User: The target is the biotin carboxyl carrier protein of acetyl-CoA carboxylase from a Caldisericota bacterium.

Target sequence: MKENILIKIFDSAYSLMLEENLVELTWESKSERIYIRRKRESSKNLPKIEKIGEKKVEEEEKEEKGRDFVRSPINGFFYRSPSPGAPPFVDVPCEVKKGQTLCIIEAMKVMNEIKAEKDMRILRVLVENGKEVKEGQELFEIE

Starting nanobody, numbered sequentially along the chain: QVQLVESGGGLVQPGRSLRLSCAASGYDGTPPYMAWYRQAPGKQRELVASINMFGREDYADSVKGRFTISRDNGKNTVYLQMNSLKPEDTAVYYCNVEIGDYWGQGTQVTVSS

Backbone model:
Amino acid sequence: MKENILIKIFDSAYSLMLEENLVELTWESKSERIYIRRKRESSKNLPKIEKIGEKKVEEEEKEEKGRDFVRSPINGFFYRSPSPGAPPFVDVPCEVKKGQTLCIIEAMKVMNEIKAEKDMRILRVLVENGKEVKEGQELFEIE
Amino acid sequence: QVQLVESGGGLVQPGRSLRLSCAASGYDGTPPYMAWYRQAPGKQRELVASINMFGREDYADSVKGRFTISRDNGKNTVYLQMNSLKPEDTAVYYCNVEIGDYWGQGTQVTVSS
Repeated sequence: MKENILIKIFDSAYSLMLEENLVELTWESKSERIYIRRKRESSKNLPKIEKIGEKKVEEEEKEEKGRDFVRSPINGFFYRSPSPGAPPFVDVPCEVKKGQTLCIIEAMKVMNEIKAEKDMRILRVLVENGKEVKEGQELFEIE
Repeated sequence: QVQLVESGGGLVQPGRSLRLSCAASGYDGTPPYMAWYRQAPGKQRELVASINMFGREDYADSVKGRFTISRDNGKNTVYLQMNSLKPEDTAVYYCNVEIGDYWGQGTQVTVSS
């Protein structure tokens, strides 16, 4: 029955990893050791911004390496806009900045805004507005 | 100043229907949740139905299939369609808006032969 403490340590460490964009973290005490490894998000924008200064053809390497996603942190209901009739938070495909609201997950009469953890490009919305989602369910495909 | 005004209550025979409405005047914006509660004599106030601003509905088990909640966000008004009424539905029905915890004065619904 001491797993509640380990869960709190895991949640705190994982939150820190997301906030600092870390891929690996090890925490160790006298009696426990926690090792966390997460998938690194792609950030391949650097070399392209300058090569295309001339309208060369492009293209586009459409290979499907690892796909990346924004996932729901909780069970709830998915909404794309801040209110009915308002424009969606994101109009895909688009670029978003860290801290930008992407959607709402409503749970237990709380409207939880899901914010971008980093600068990213949203490629697709994977859930219909108003549909139920489970914790861990993919909401957006990103790069 | 926010005011909640209920209407539509009354005395009806079992098996009949009533439609309650409640307008939240003076409320700034769209209430995230609107709800109907009821309180029968000698009992605690209980939730009957709620609806969020996106239209997601929730019902007490005792009214599922008989009652339908709906709302008009343009008028900040919530409705309760009450079908197949039973004597045990007799109560004062209260409108509620959650942000700010506003309540109406209540409207009496009496179901009796």

Expert: Every structure and binding outcome here is a computed prediction, and none has been measured.

User: What does mutating the binder's methionine 53 to phenylalanine, in CDR2, do to binding?

Expert: Predicted binding is about the same. Met53 rests against Pro84 in a target loop, and the phenylalanine keeps that contact while also reaching the neighboring Ser83. The position seems to have room for a ring without profiting from it, so the starting nanobody remains the best design so far.

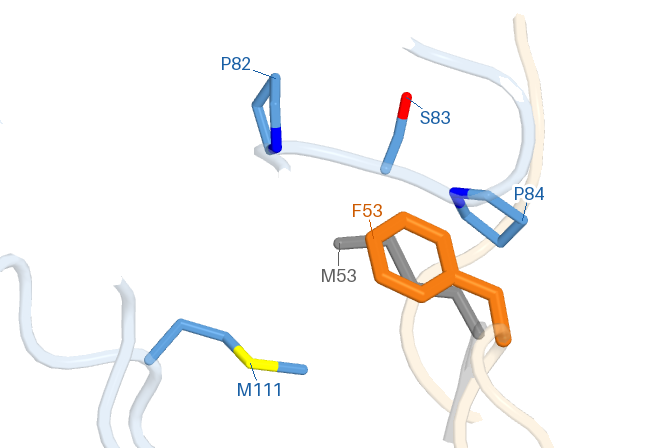
Methionine 53 to phenylalanine near the target's Ser83 and Pro84, with the old side chain gray, the new one orange and target residues blue. Here and below, any dashes link polar atoms that lie close in one sampled model; the text goes by what most predictions agree on, which may be fewer bonds.

User: Is the binder improved by asparagine 52 to histidine, also in CDR2?

Expert: It appears not; predicted binding is far worse. Asn52 hydrogen bonds to the target's Tyr79 and Glu106 and lies against its Met111. With histidine, no reliable binding arrangement emerges. The larger ring probably cannot place its polar atoms where the compact amide does.

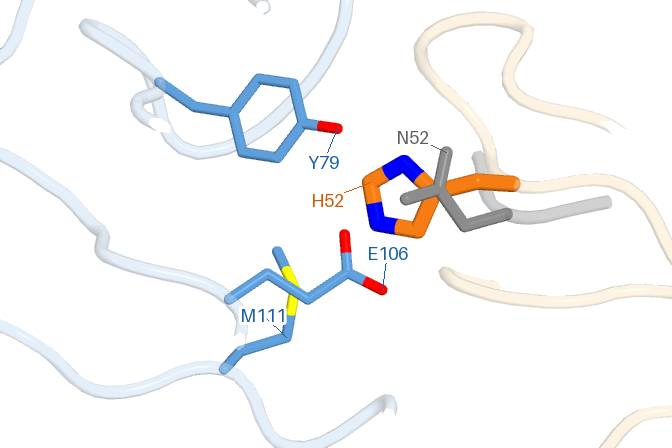
Asparagine 52 to histidine, with the target's Tyr79, Glu106 and Met111.

User: Does phenylalanine 54 to valine make it bind more tightly or more loosely than the best design so far?

Expert: Much more loosely, by prediction. Phe54, in CDR2, spans the target's Tyr79 and Met111 on the strands and Ser83 and Pro84 in the loop. The valine variant has no dependable placement on the target. Valine is hydrophobic too, but likely too small to cover this patch.

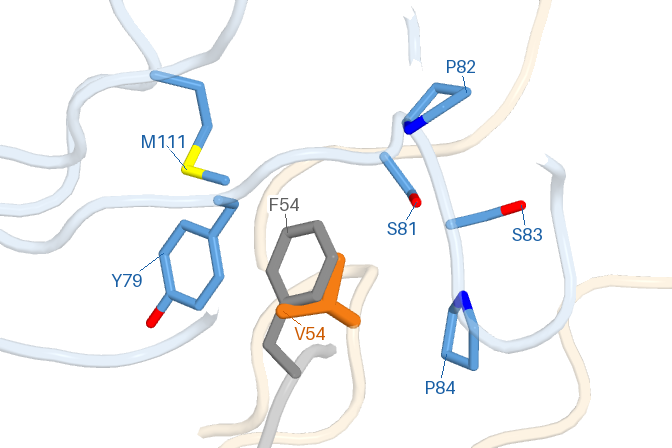
Phenylalanine 54 to valine, with the target's Tyr79, Ser81 to Pro84 and Met111.

User: Is the methionine 53 to valine variant predicted to be the better binder?

Expert: No, it is predicted to be far worse. Methionine touches the target's Pro84, whereas with valine the complex cannot be modelled with confidence. Since phenylalanine is tolerated here, the position may need a longer side chain, or may accommodate branching next to the backbone poorly.

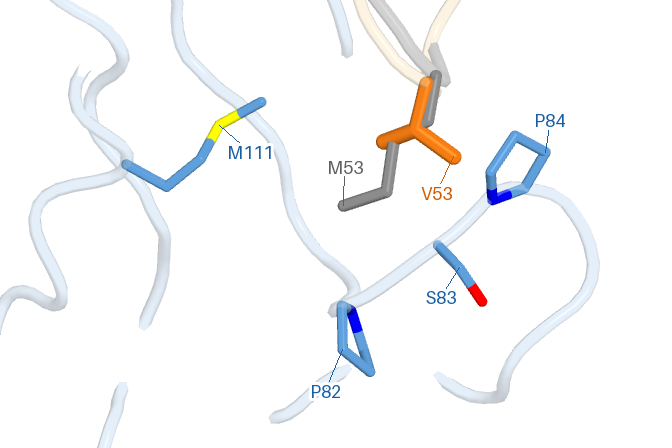
Methionine 53 to valine, with the target's Pro82, Ser83, Pro84 and Met111.

User: What effect does phenylalanine 54 to leucine have?

Expert: Predicted binding becomes much weaker. No trustworthy pose replaces the one in which the ring meets the target's Tyr79, Ser83, Pro84 and Met111. Leucine is larger than valine and still falls short, which suggests that a broad, flat face matters as well as hydrophobicity.

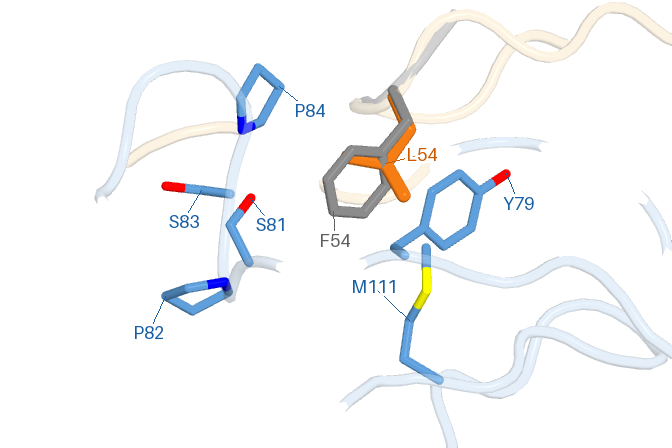
Phenylalanine 54 to leucine, laid onto the earlier pose, near the target's Tyr79, Ser83, Pro84 and Met111.

User: Does phenylalanine 54 to arginine improve the binder?

Expert: Apparently not; computed binding is far poorer, and where the binder sits becomes uncertain. Arginine has length and a flat tip, but it would bring a charge to the largely nonpolar surface of the target's Tyr79, Pro84 and Met111, which likely suits the phenyl ring better.

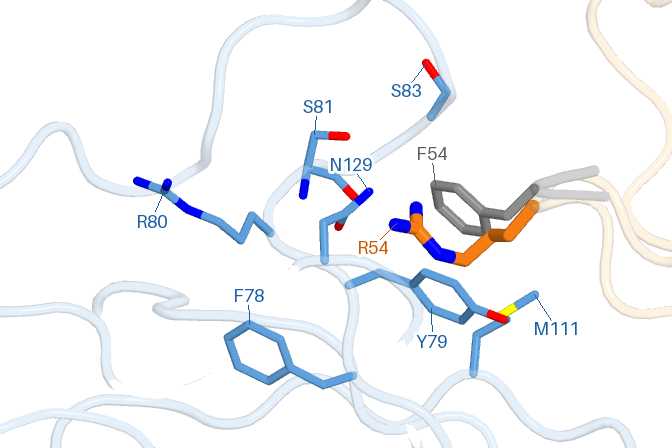
Phenylalanine 54 to arginine, laid onto the earlier pose, near the target's Phe78 to Ser81, Met111 and Asn129.

User: Is binding tighter or looser with arginine 56 to valine, in CDR2?

Expert: It is expected to be far looser. Arg56 lies against the target's Phe77 and forms a salt bridge with its Glu106. The valine variant yields no convincing complex. A short, neutral side chain cannot pair with the glutamate and probably struggles to reach the ring.

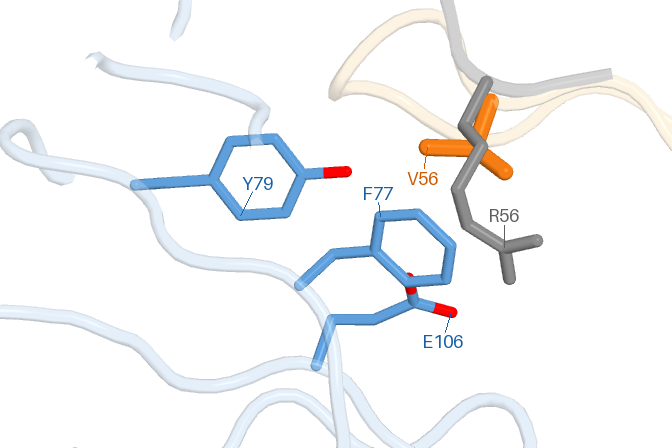
Arginine 56 to valine, laid onto the earlier pose, with the target's Phe77, Tyr79 and Glu106.

User: Does tyrosine 33 to lysine, in CDR1, give a better predicted binder?

Expert: No, a far worse one. Tyr33 hydrogen bonds to the target's Glu106 and nestles against that residue, Lys109 and Met111. With lysine, the prediction settles on no clear pose. Lysine could in principle pair with Glu106, but it lacks the ring and would put a positive charge near Lys109.

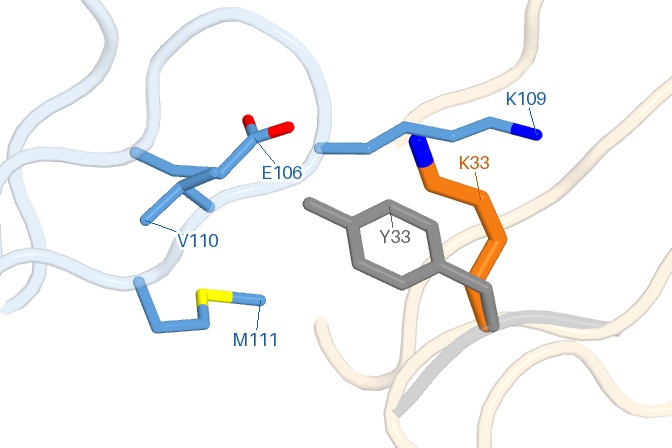
Tyrosine 33 to lysine, laid onto the earlier pose, with the target's Glu106, Lys109, Val110 and Met111.

User: What happens with tyrosine 33 to aspartate?

Expert: Predicted binding weakens greatly, again without a credible pose. Aspartate is too short to reproduce the tyrosine's contacts and might repel the target's Glu106. With both charges faring badly, the likely requirement is tyrosine's combination of a broad ring and a hydrogen-bonding hydroxyl.

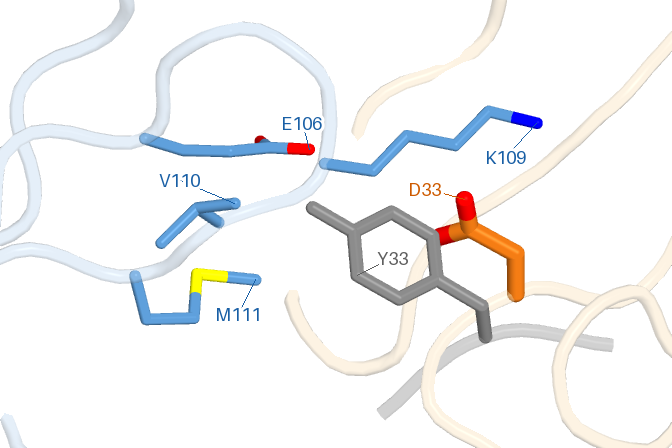
Tyrosine 33 to aspartate, with the target's Glu106, Lys109, Val110 and Met111.

User: Is the binder improved by threonine 30 to isoleucine, in CDR1?

Expert: It appears so; predicted binding is stronger. Thr30 has no steady contact with the target, while Ile30 just grazes its Ser83 and Pro84. Elsewhere, the target's Lys109 changes partners: it loses its salt bridge with the binder's Glu98, but gains a hydrogen bond from Ser50 and contact with Ile99. The benefit could come from the nonpolar touch on the loop or from this rearrangement. Ile30 is carried forward in the best design so far.

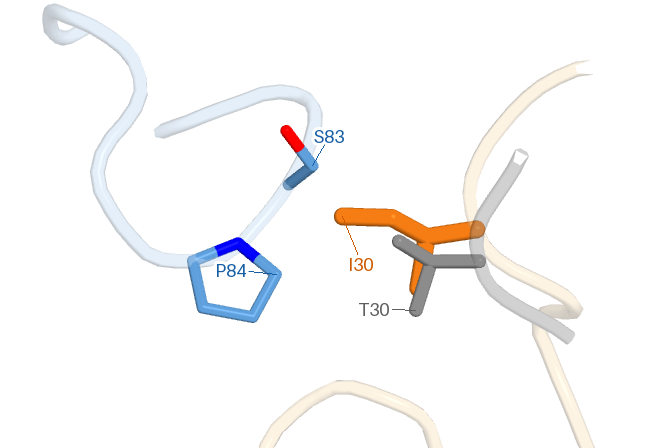
Threonine 30 to isoleucine, with the target's Ser83 and Pro84.

User: With Ile30 in place, does aspartate 101 to glutamate, in CDR3, tighten or loosen binding?

Expert: Neither; it is predicted to bind about as well. The position makes no lasting contact with the target in either form, and its charge is preserved. A salt bridge appears between the binder's Asp58 and the target's Lys109, without an evident benefit. Asp101 stays.

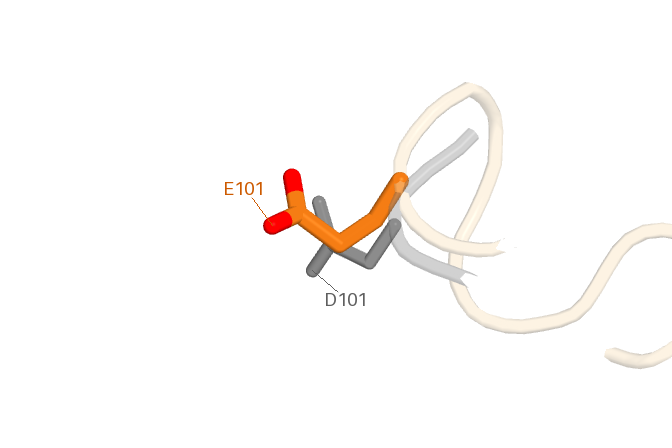
Aspartate 101 to glutamate, with no target residue close enough to be drawn.

User: Is phenylalanine 54 to histidine predicted to make a better binder?

Expert: No, it is predicted to be much worse. Histidine keeps contact with the target's Tyr79 and Ser83 but loses Pro84 and Met111. The binder shifts, and its Tyr33 gains a hydrogen bond to the backbone of the target's Lys109. Flatness alone seems insufficient: taken with valine, leucine and arginine, this smaller, more polar ring points to a need for a large, nonpolar aromatic side chain.

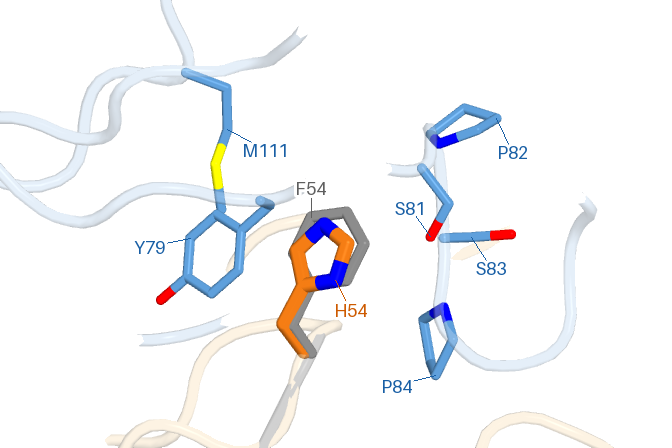
Phenylalanine 54 to histidine, with the old binder laid onto the new pose, near the target's Tyr79, Ser83, Pro84 and Met111.

User: What is the consequence of arginine 56 to tyrosine?

Expert: Modelled binding becomes far weaker, and the binder's position is left in doubt. Tyrosine might lie against the target's Phe77 as arginine does, but it cannot form the salt bridge with Glu106. Both a small and a large neutral replacement fare badly, so the positive charge probably matters.

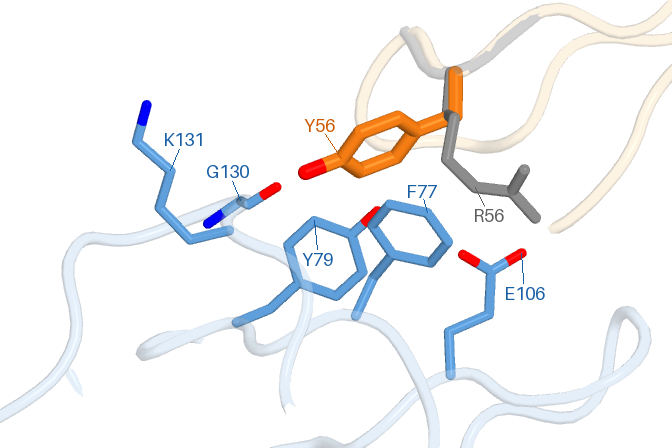
Arginine 56 to tyrosine, laid onto the earlier pose, near the target's Phe77, Tyr79, Glu106 and Lys131.

User: Does proline 32 to lysine, in CDR1, improve the binder?

Expert: It appears to; computed binding is stronger. Both side chains only brush the target's Met111. Elsewhere, the binder's Asp58 forms a salt bridge with the target's Lys109, and the binder's Arg56 comes close to that same positive charge. These contacts do not readily explain the gain, since the Asp58 bridge also appears in the Glu101 variant without helping. Removing proline may let CDR1 settle differently, but that is conjecture. Lys32 joins Ile30 in the best design so far.

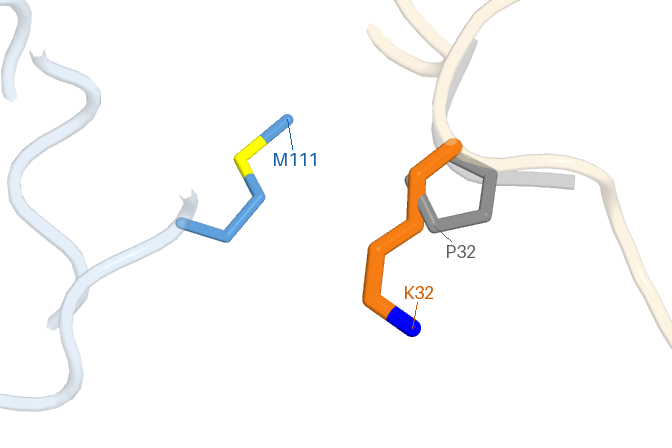
Proline 32 to lysine, with the target's Met111.

User: Against that design, does isoleucine 99 to asparagine, in CDR3, bind more tightly or more loosely?

Expert: Neither; predicted binding is comparable. Ile99 leans against the target's Lys109, while asparagine hydrogen bonds to that residue's backbone. The binder's Tyr33 gains a hydrogen bond to the backbone of the target's Val110, and Arg56 is no longer close to Lys109. The polar contacts seem to make up for the lost nonpolar one and no more, so Ile99 is kept.

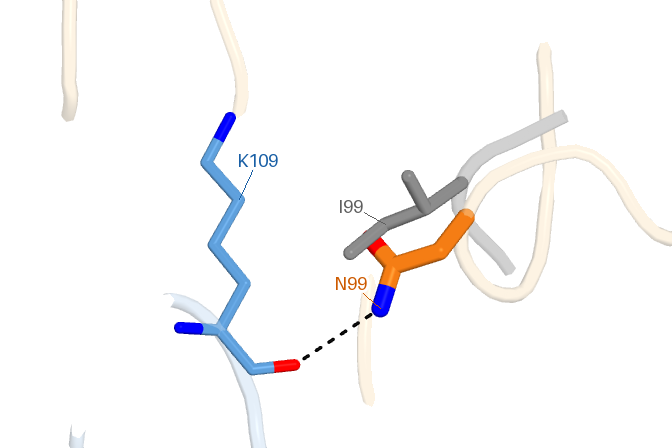
Isoleucine 99 to asparagine, with the target's Lys109.

User: Is the isoleucine 99 to tryptophan variant predicted to be better?

Expert: No, far worse. Tryptophan also trades isoleucine's contact for a hydrogen bond to the backbone of the target's Lys109, but the binder moves. Its Tyr33 loses both the hydrogen bond and the close fit with the target's Glu106, along with its contact with Met111. Given that asparagine is tolerated, bulk is the likely problem, pushing Tyr33 out of place.

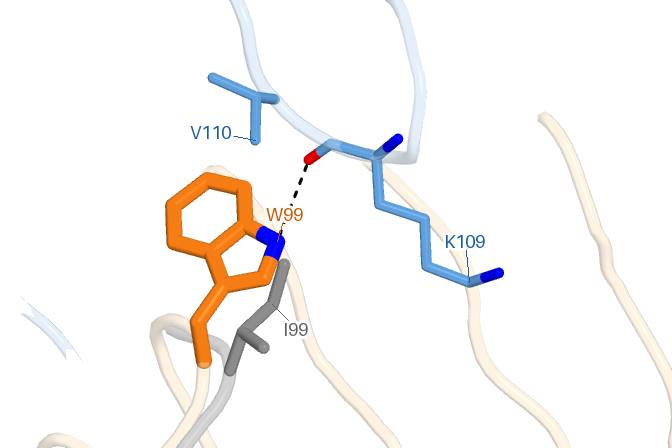
Isoleucine 99 to tryptophan, with the old binder laid onto the new pose, beside the target's Lys109 and Val110.

User: Which design is best overall, and what does this target want from a binder?

Expert: The best combines threonine 30 to isoleucine with proline 32 to lysine. It is predicted to bind far better than the starting nanobody, with moderate confidence in the modelled interface.

Final sequence: QVQLVESGGGLVQPGRSLRLSCAASGYDGIPKYMAWYRQAPGKQRELVASINMFGREDYADSVKGRFTISRDNGKNTVYLQMNSLKPEDTAVYYCNVEIGDYWGQGTQVTVSS

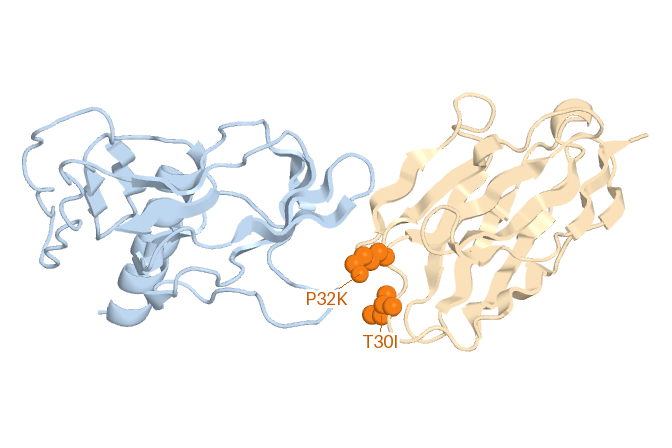
The whole final complex, with the target pale blue, the binder pale orange and the side chains that differ from the start as orange spheres.

The predictions favor keeping the binder's Tyr33, Asn52 and Arg56 around the target's Glu106: a ring with a hydroxyl, a compact amide that also bonds to Tyr79, and a long, positive side chain that also meets Phe77. They favor a large, nonpolar ring at binder position 54, covering the target's Tyr79, Ser83, Pro84 and Met111, with methionine or phenylalanine beside it at 53. The target's Lys109 is met by the binder's Ser50, Asp58 and a modestly sized residue at 99, either isoleucine or asparagine.

The predicted gains come from the edge of the interface, with Ile30 and Lys32 in CDR1. The predictions argue against a charge at binder position 33, histidine at 52, valine at 53, smaller or more polar residues at 54, a neutral residue at 56, and a side chain as bulky as tryptophan at 99.